User: The site on this target, molybdenum cofactor guanylyltransferase from Pseudomonadota, mixes leucine, alanine and proline with charged and polar side chains. A binder has to cover the nonpolar surface while accommodating groups that are costly to strip of water.

The target is: MTESHPTTERVGGMLLAGGQSRRFGAEKAVARFGETLMMDAVAERFARFADFAISARPGSAAATRATRLHATILNDDPSLPSGPLAGVLEGLKWAHARNLDFLATAPCDAPLLPTDVFERLLDAIGLAPAAFAVTSVGDHPLCAVWQVALQTPLEHSLRGGVHPSVRSFLAEQHAERVWFDDARAFANANTADALLALERPA

The starting 83-residue minibinder is: MTLAERFYEYLAARLGGRDVSVFTAEQFVDLVEEFLDQEGVPLEDQLTALFQIRHVLKERGIDLSADHFRALRELLRRVRMAQ

Modelled complex:
Amino acid sequence: MTESHPTTERVGGMLLAGGQSRRFGAEKAVARFGETLMMDAVAERFARFADFAISARPGSAAATRATRLHATILNDDPSLPSGPLAGVLEGLKWAHARNLDFLATAPCDAPLLPTDVFERLLDAIGLAPAAFAVTSVGDHPLCAVWQVALQTPLEHSLRGGVHPSVRSFLAEQHAERVWFDDARAFANANTADALLALERPA
Amino acid sequence: MTLAERFYEYLAARLGGRDVSVFTAEQFVDLVEEFLDQEGVPLEDQLTALFQIRHVLKERGIDLSADHFRALRELLRRVRMAQ
């Protein structure tokens, strides 16, 4: 056994269901996607992880749905700057408390993610602080696997008054960029029309 | 120089042009820990330092064996649990 490959038993999953898209006009996590909700479609990618959480605003429809998915509901620390990294930090703290080594994340608006997305990211991360997906259309930084050990460096960054974008933070940490051939698999449904387009075959 | 660049010079001096395999995984981890101590890296900064060290090893083309990888992963875990 020459490679150090983490098992799913040391990996927790977290679906990022926070935020409300202005262009969507409603809470996109609970928008219909075919015969399910969009967040349900993304949640299927986490089925391999025994530890599963959903990052959501208190009182949101996603938080209500998380209960039905038997997911732990995570809320951002209100003393930190608002944004996806605050959610990631709460996920890392949650994973640490469960003695996990990695956190796998995905946004709620990418319902076509490859079934092997987290296997590919876990294979690539090695000792890097994180690994995230890249396609021909660009970086997908919230489709990622994070070392739980990144908790303290991330918390220091957020409390230091610097509020980087997710891409800037990952670049600063020298995260692994993992190439995926199928860009459509990472397409986000940011409008109702975009969501309907993704329901159809390519 | 950055901490990571200083680590690379520290390692290179001990390698003397040889491959990292001249060190066992335990010896290599001891070198990393000794370096962090000599640099005075406080515990709360050691996770960041370890990620920077990993980056410089990759940047400079230092290939770690599976045993070296596993030992560094265990060090990372030990430092995290000490937080």

Expert: The structures and the effects on binding are all computed, and none has been tested by experiment. Each mutant is made from the baseline, the best binder so far, and compared with it.

User: Binder F51, in helix 3, rests against target A128, P129, Q147, A149 and L150. Rate F51A for its effect on binding.

Expert: Very harmful, most likely. The mutant has no reliable predicted placement on the target. A methyl group probably leaves most of the ring's space empty.

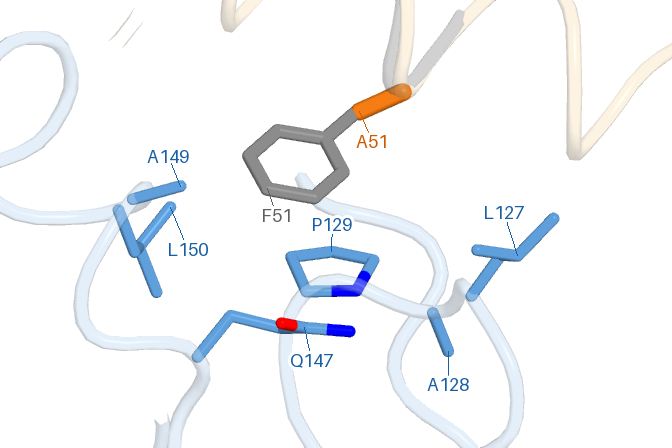
F51A overlaid on the earlier pose near target P129, Q147 and L150, with the old side chain gray, the new one orange and target residues blue. Each close-up shows one of several predicted models, with close polar atoms joined by dashes; the discussion ignores those that don't recur across predictions.

User: How does F51V, at that same patch, change affinity?

Expert: It is predicted to lower it sharply, again with no dependable pose. Valine is nonpolar but seems too short to span the patch.

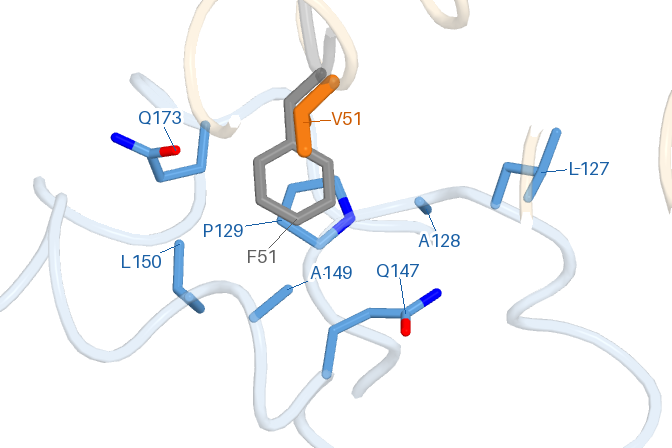
F51V overlaid on the earlier pose near target P129, A149 and L150.

User: Is F51I, with one more carbon facing those residues, likely to gain or lose affinity?

Expert: It is expected to lose a great deal. Its placement is also uncertain, which suggests that hydrophobicity cannot replace the broad, flat ring.

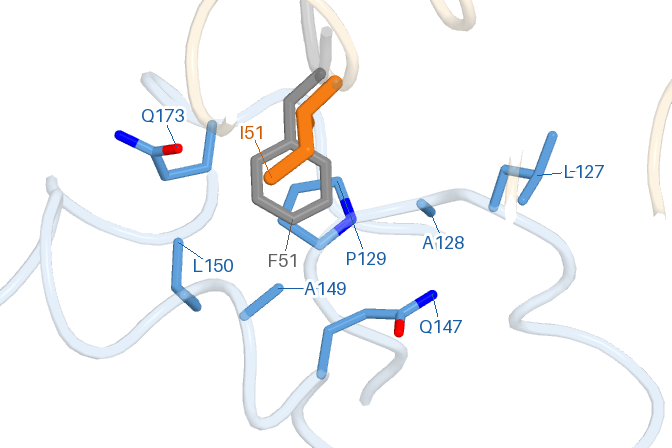
F51I overlaid on the earlier pose near target P129, Q147 and L150.

User: Binder L76, in helix 4, only grazes target Q147. Does L76F leave binding better or worse?

Expert: Neither; predicted binding is about equal, so L76 stays. The ring reaches target L127, and binder R70 pairs with target E3, but these additions bring no evident benefit.

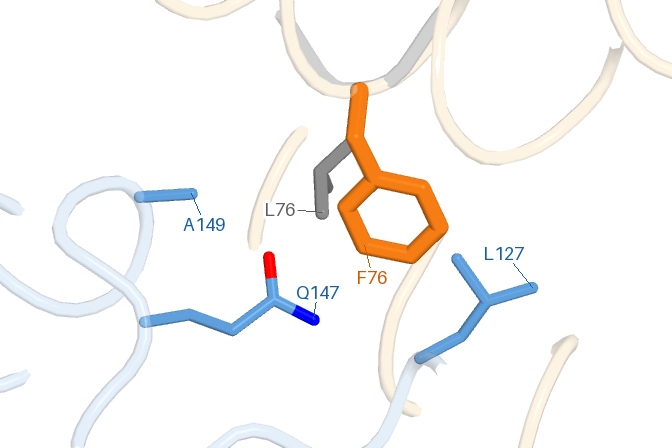
L76F beside target L127, Q147 and A149.

User: Binder K58, in helix 3, forms a salt bridge with target E176. Does K58Y favour binding or disfavour it?

Expert: It strongly disfavours it in the prediction, which settles on no trustworthy pose. Tyrosine removes the positive charge, and its rigid ring may fit poorly beside the carboxylate.

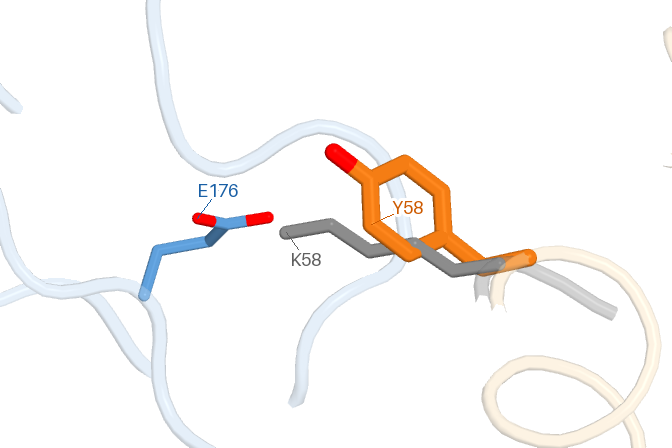
K58Y beside target E176.

User: Binder F69, in helix 4, leans on target L127. Does the F69I mutant hold on as well as before?

Expert: Yes, and it is predicted to hold far better, so it becomes the baseline. I69 still meets target L127, while binder R73 gains packing against target F102, and binder R80 against target H96. The smaller side chain may let helix 4 settle more snugly.

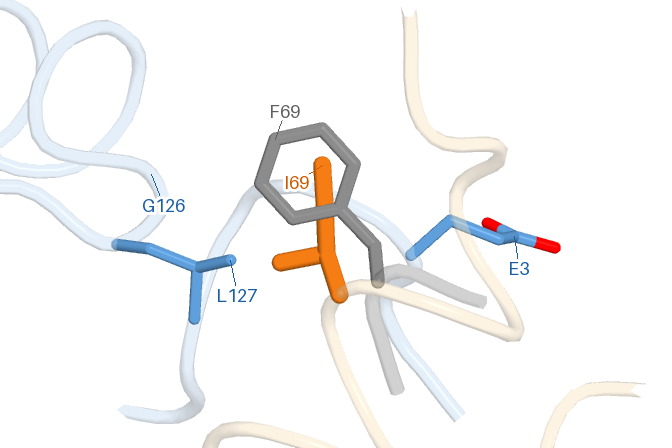
F69I beside target E3, G126 and L127.

User: On this baseline, binder F51 still covers target A128, P129, Q147, A149 and L150. Rate F51I here.

Expert: Very harmful, by prediction, with no convincing bound arrangement. The improvement in helix 4 apparently cannot make up for the missing ring.

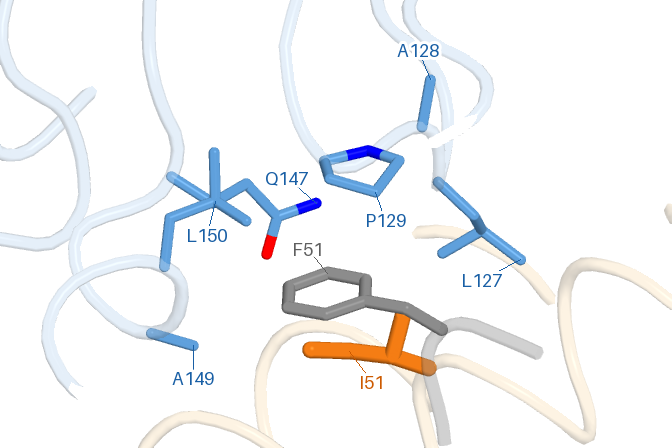
F51I beside target A128, P129, Q147 and L150.

User: Binder R80, in helix 4, lies against target H96, V148 and A149, hydrogen-bonds to H96 and the L100 backbone, and forms a salt bridge with D101. How does R80E change affinity?

Expert: Predicted affinity drops steeply. Glutamate keeps the packing and the hydrogen bond to target H96 but loses the L100 and D101 interactions, and binder L76 leaves target A149. It cannot donate a hydrogen bond to a backbone carbonyl, and its charge probably repels D101.

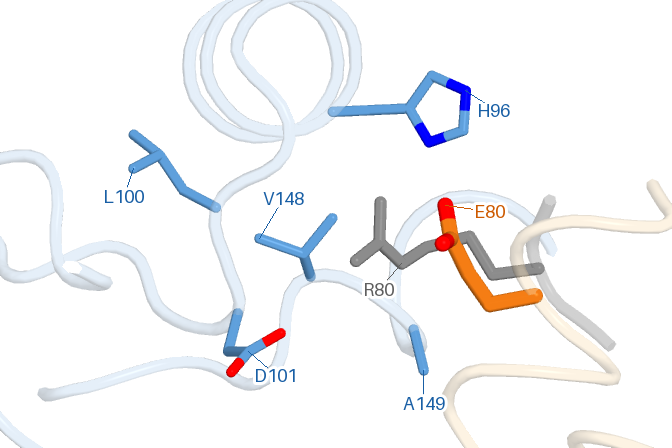
R80E beside target H96, L100, D101, V148 and A149.

User: Binder L47, in helix 3, touches target A149 and P153. Assess whether L47I gains or loses affinity.

Expert: It is expected to gain, and it joins F69I in the baseline. I47 touches the same residues, while binder F51 loses contact with target A128. The contacts do not explain the gain, though isoleucine's shape may fit better.

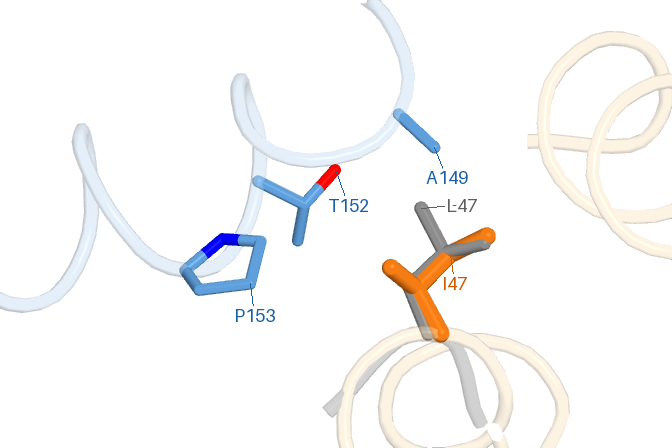
L47I beside target A149, T152 and P153.

User: Binder F51 now sits on target P129, Q147, A149 and L150. Tell me whether F51L binds better or worse than the baseline.

Expert: Far worse, as modelled. Leucine touches target L150 and P153, leaving the rest of the patch. Binder I47 shifts from target P153 to T152, and binder R54 trades its links to target H174 and E176 for the L127 backbone. Without the ring, helix 3 seems to slip.

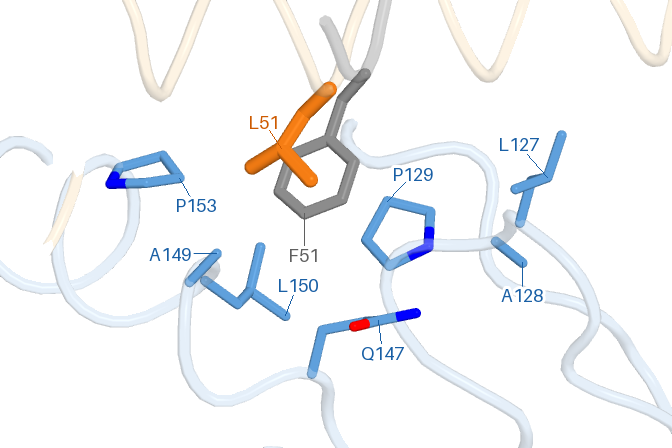
F51L beside target P129, Q147, L150 and P153.

User: Binder R70, in helix 4, has no lasting contact with the target. Does R70G favour binding or disfavour it?

Expert: Neither, the prediction suggests, so R70 stays. Glycine makes no lasting contact either, and a new touch between binder R73 and target P6 seems to add little.

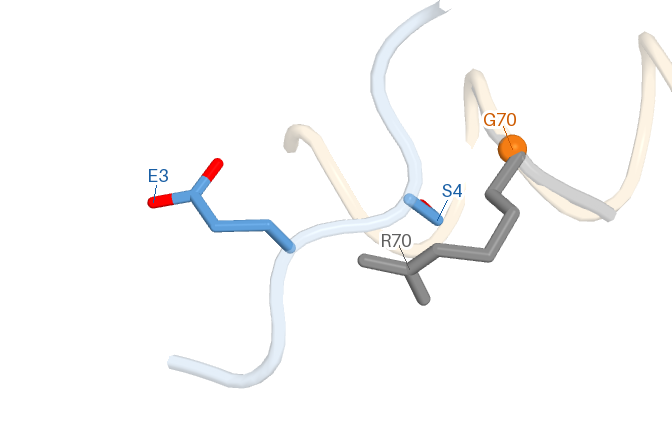
R70G beside target E3 and S4.

User: Binder R54, in helix 3, contacts target L127 and A128, hydrogen-bonds to the H174 backbone and pairs with E176. Does the R54A mutant hold on as well?

Expert: Yes, and computed binding is even better, so R54A is carried forward. Alanine keeps only the contact with target L127. Arginine's polar interactions may not have repaid the cost of dehydrating and immobilising its long side chain.

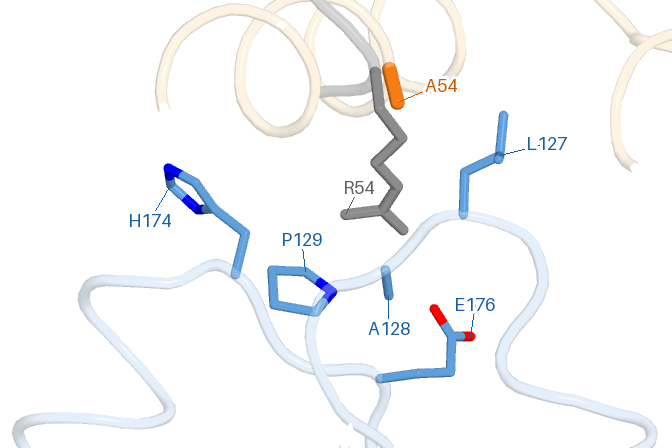
R54A beside target L127, A128, H174 and E176.

User: Binder D30, in helix 2, makes no persistent target contact. Rate D30A.

Expert: Neutral for predicted binding, and it is not kept. Alanine also stays clear of the target, which probably explains the indifference.

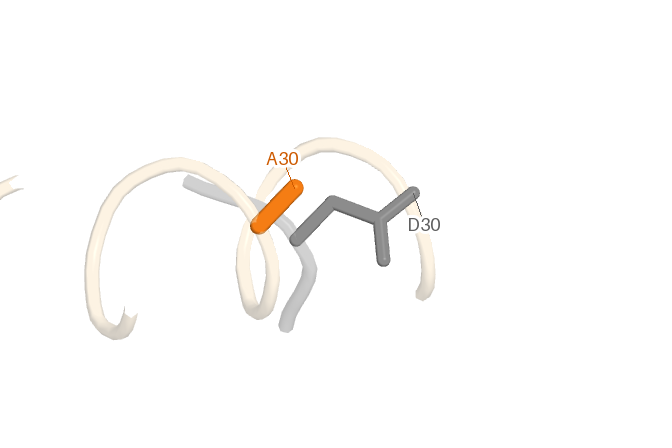
D30A, with no target residue near enough to draw.

User: Binder E44, in helix 3, just brushes target T152. How does E44D change affinity?

Expert: Modelled affinity is about unchanged, so E44 remains. Aspartate keeps the charge and the marginal contact. Binder M81 loses contact with target N99, at no apparent cost.

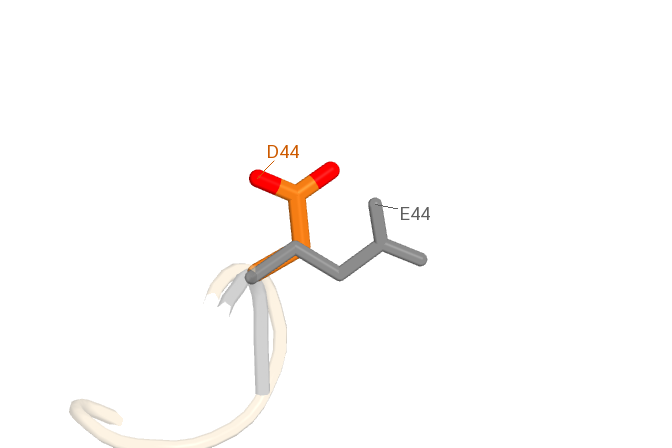
E44D, with no target residue within drawing range.

User: With I47, A54 and I69 in place, binder F51 still meets target P129, Q147, A149 and L150. Is F51I likely to gain or lose affinity here?

Expert: It is predicted to lose heavily. Isoleucine reaches only target P129, and binder I47 lets go of target P153. A new salt bridge from binder E74 to target R10 apparently cannot offset the uncovered surface.

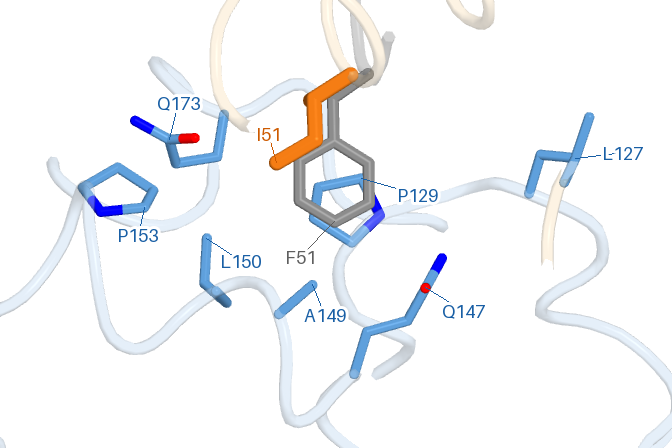
F51I beside target P129, Q147, L150 and P153.

User: Binder I69 nestles against target G126 and L127. Does I69L leave binding better or worse?

Expert: Worse, by prediction, so I69 stays. Leucine keeps target L127 but loses G126. Isoleucine branches closer to the backbone, which may suit this spot better than the shape of either leucine or phenylalanine.

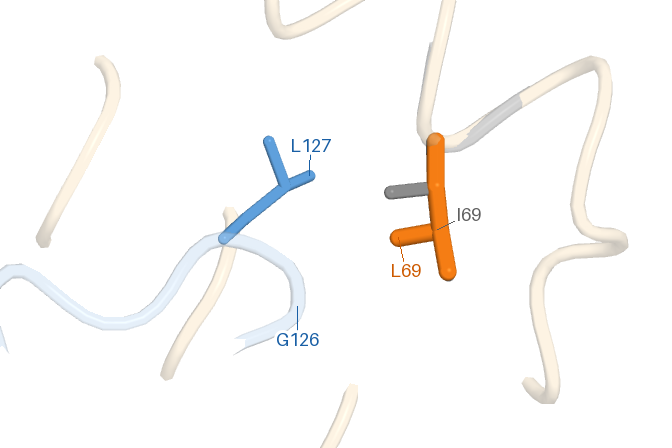
I69L beside target G126 and L127.

User: Which design is best overall, and what does this target want from a binder?

Expert: The best carries L47I, R54A and F69I, and is predicted to bind far better than the start, with a confidently modelled interface.

Its sequence is: MTLAERFYEYLAARLGGRDVSVFTAEQFVDLVEEFLDQEGVPLEDQITALFQIAHVLKERGIDLSADHIRALRELLRRVRMAQ

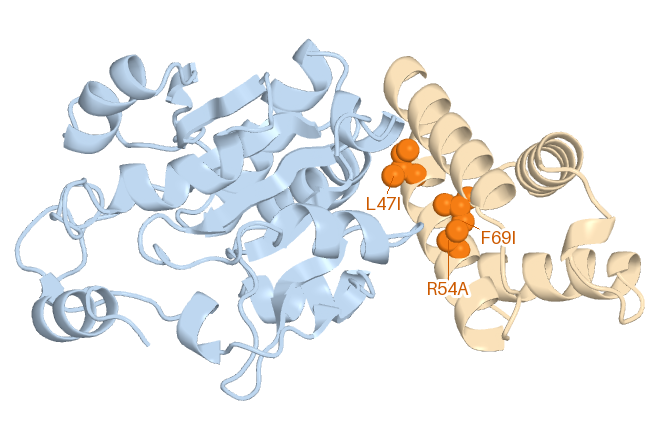
The whole final complex, with the target pale blue, the binder pale orange and side chains that differ from the start as orange spheres.

The predictions favour a nonpolar core built around binder F51, whose ring covers target P129, Q147, A149 and L150. Around it, they prefer isoleucine at binder position 47 against target A149 and P153, isoleucine at 69 against target G126 and L127, and alanine over arginine at 54 beside target L127.

At the edges, they favour positive side chains facing acids: binder K58 with target E176, and binder R80 with target D101 and the neighbouring backbone. They argue against aliphatic replacements at binder position 51, tyrosine at 58, leucine or phenylalanine at 69, and glutamate at 80. The edits tried at the peripheral binder positions 30, 44, 70 and 76 make little predicted difference.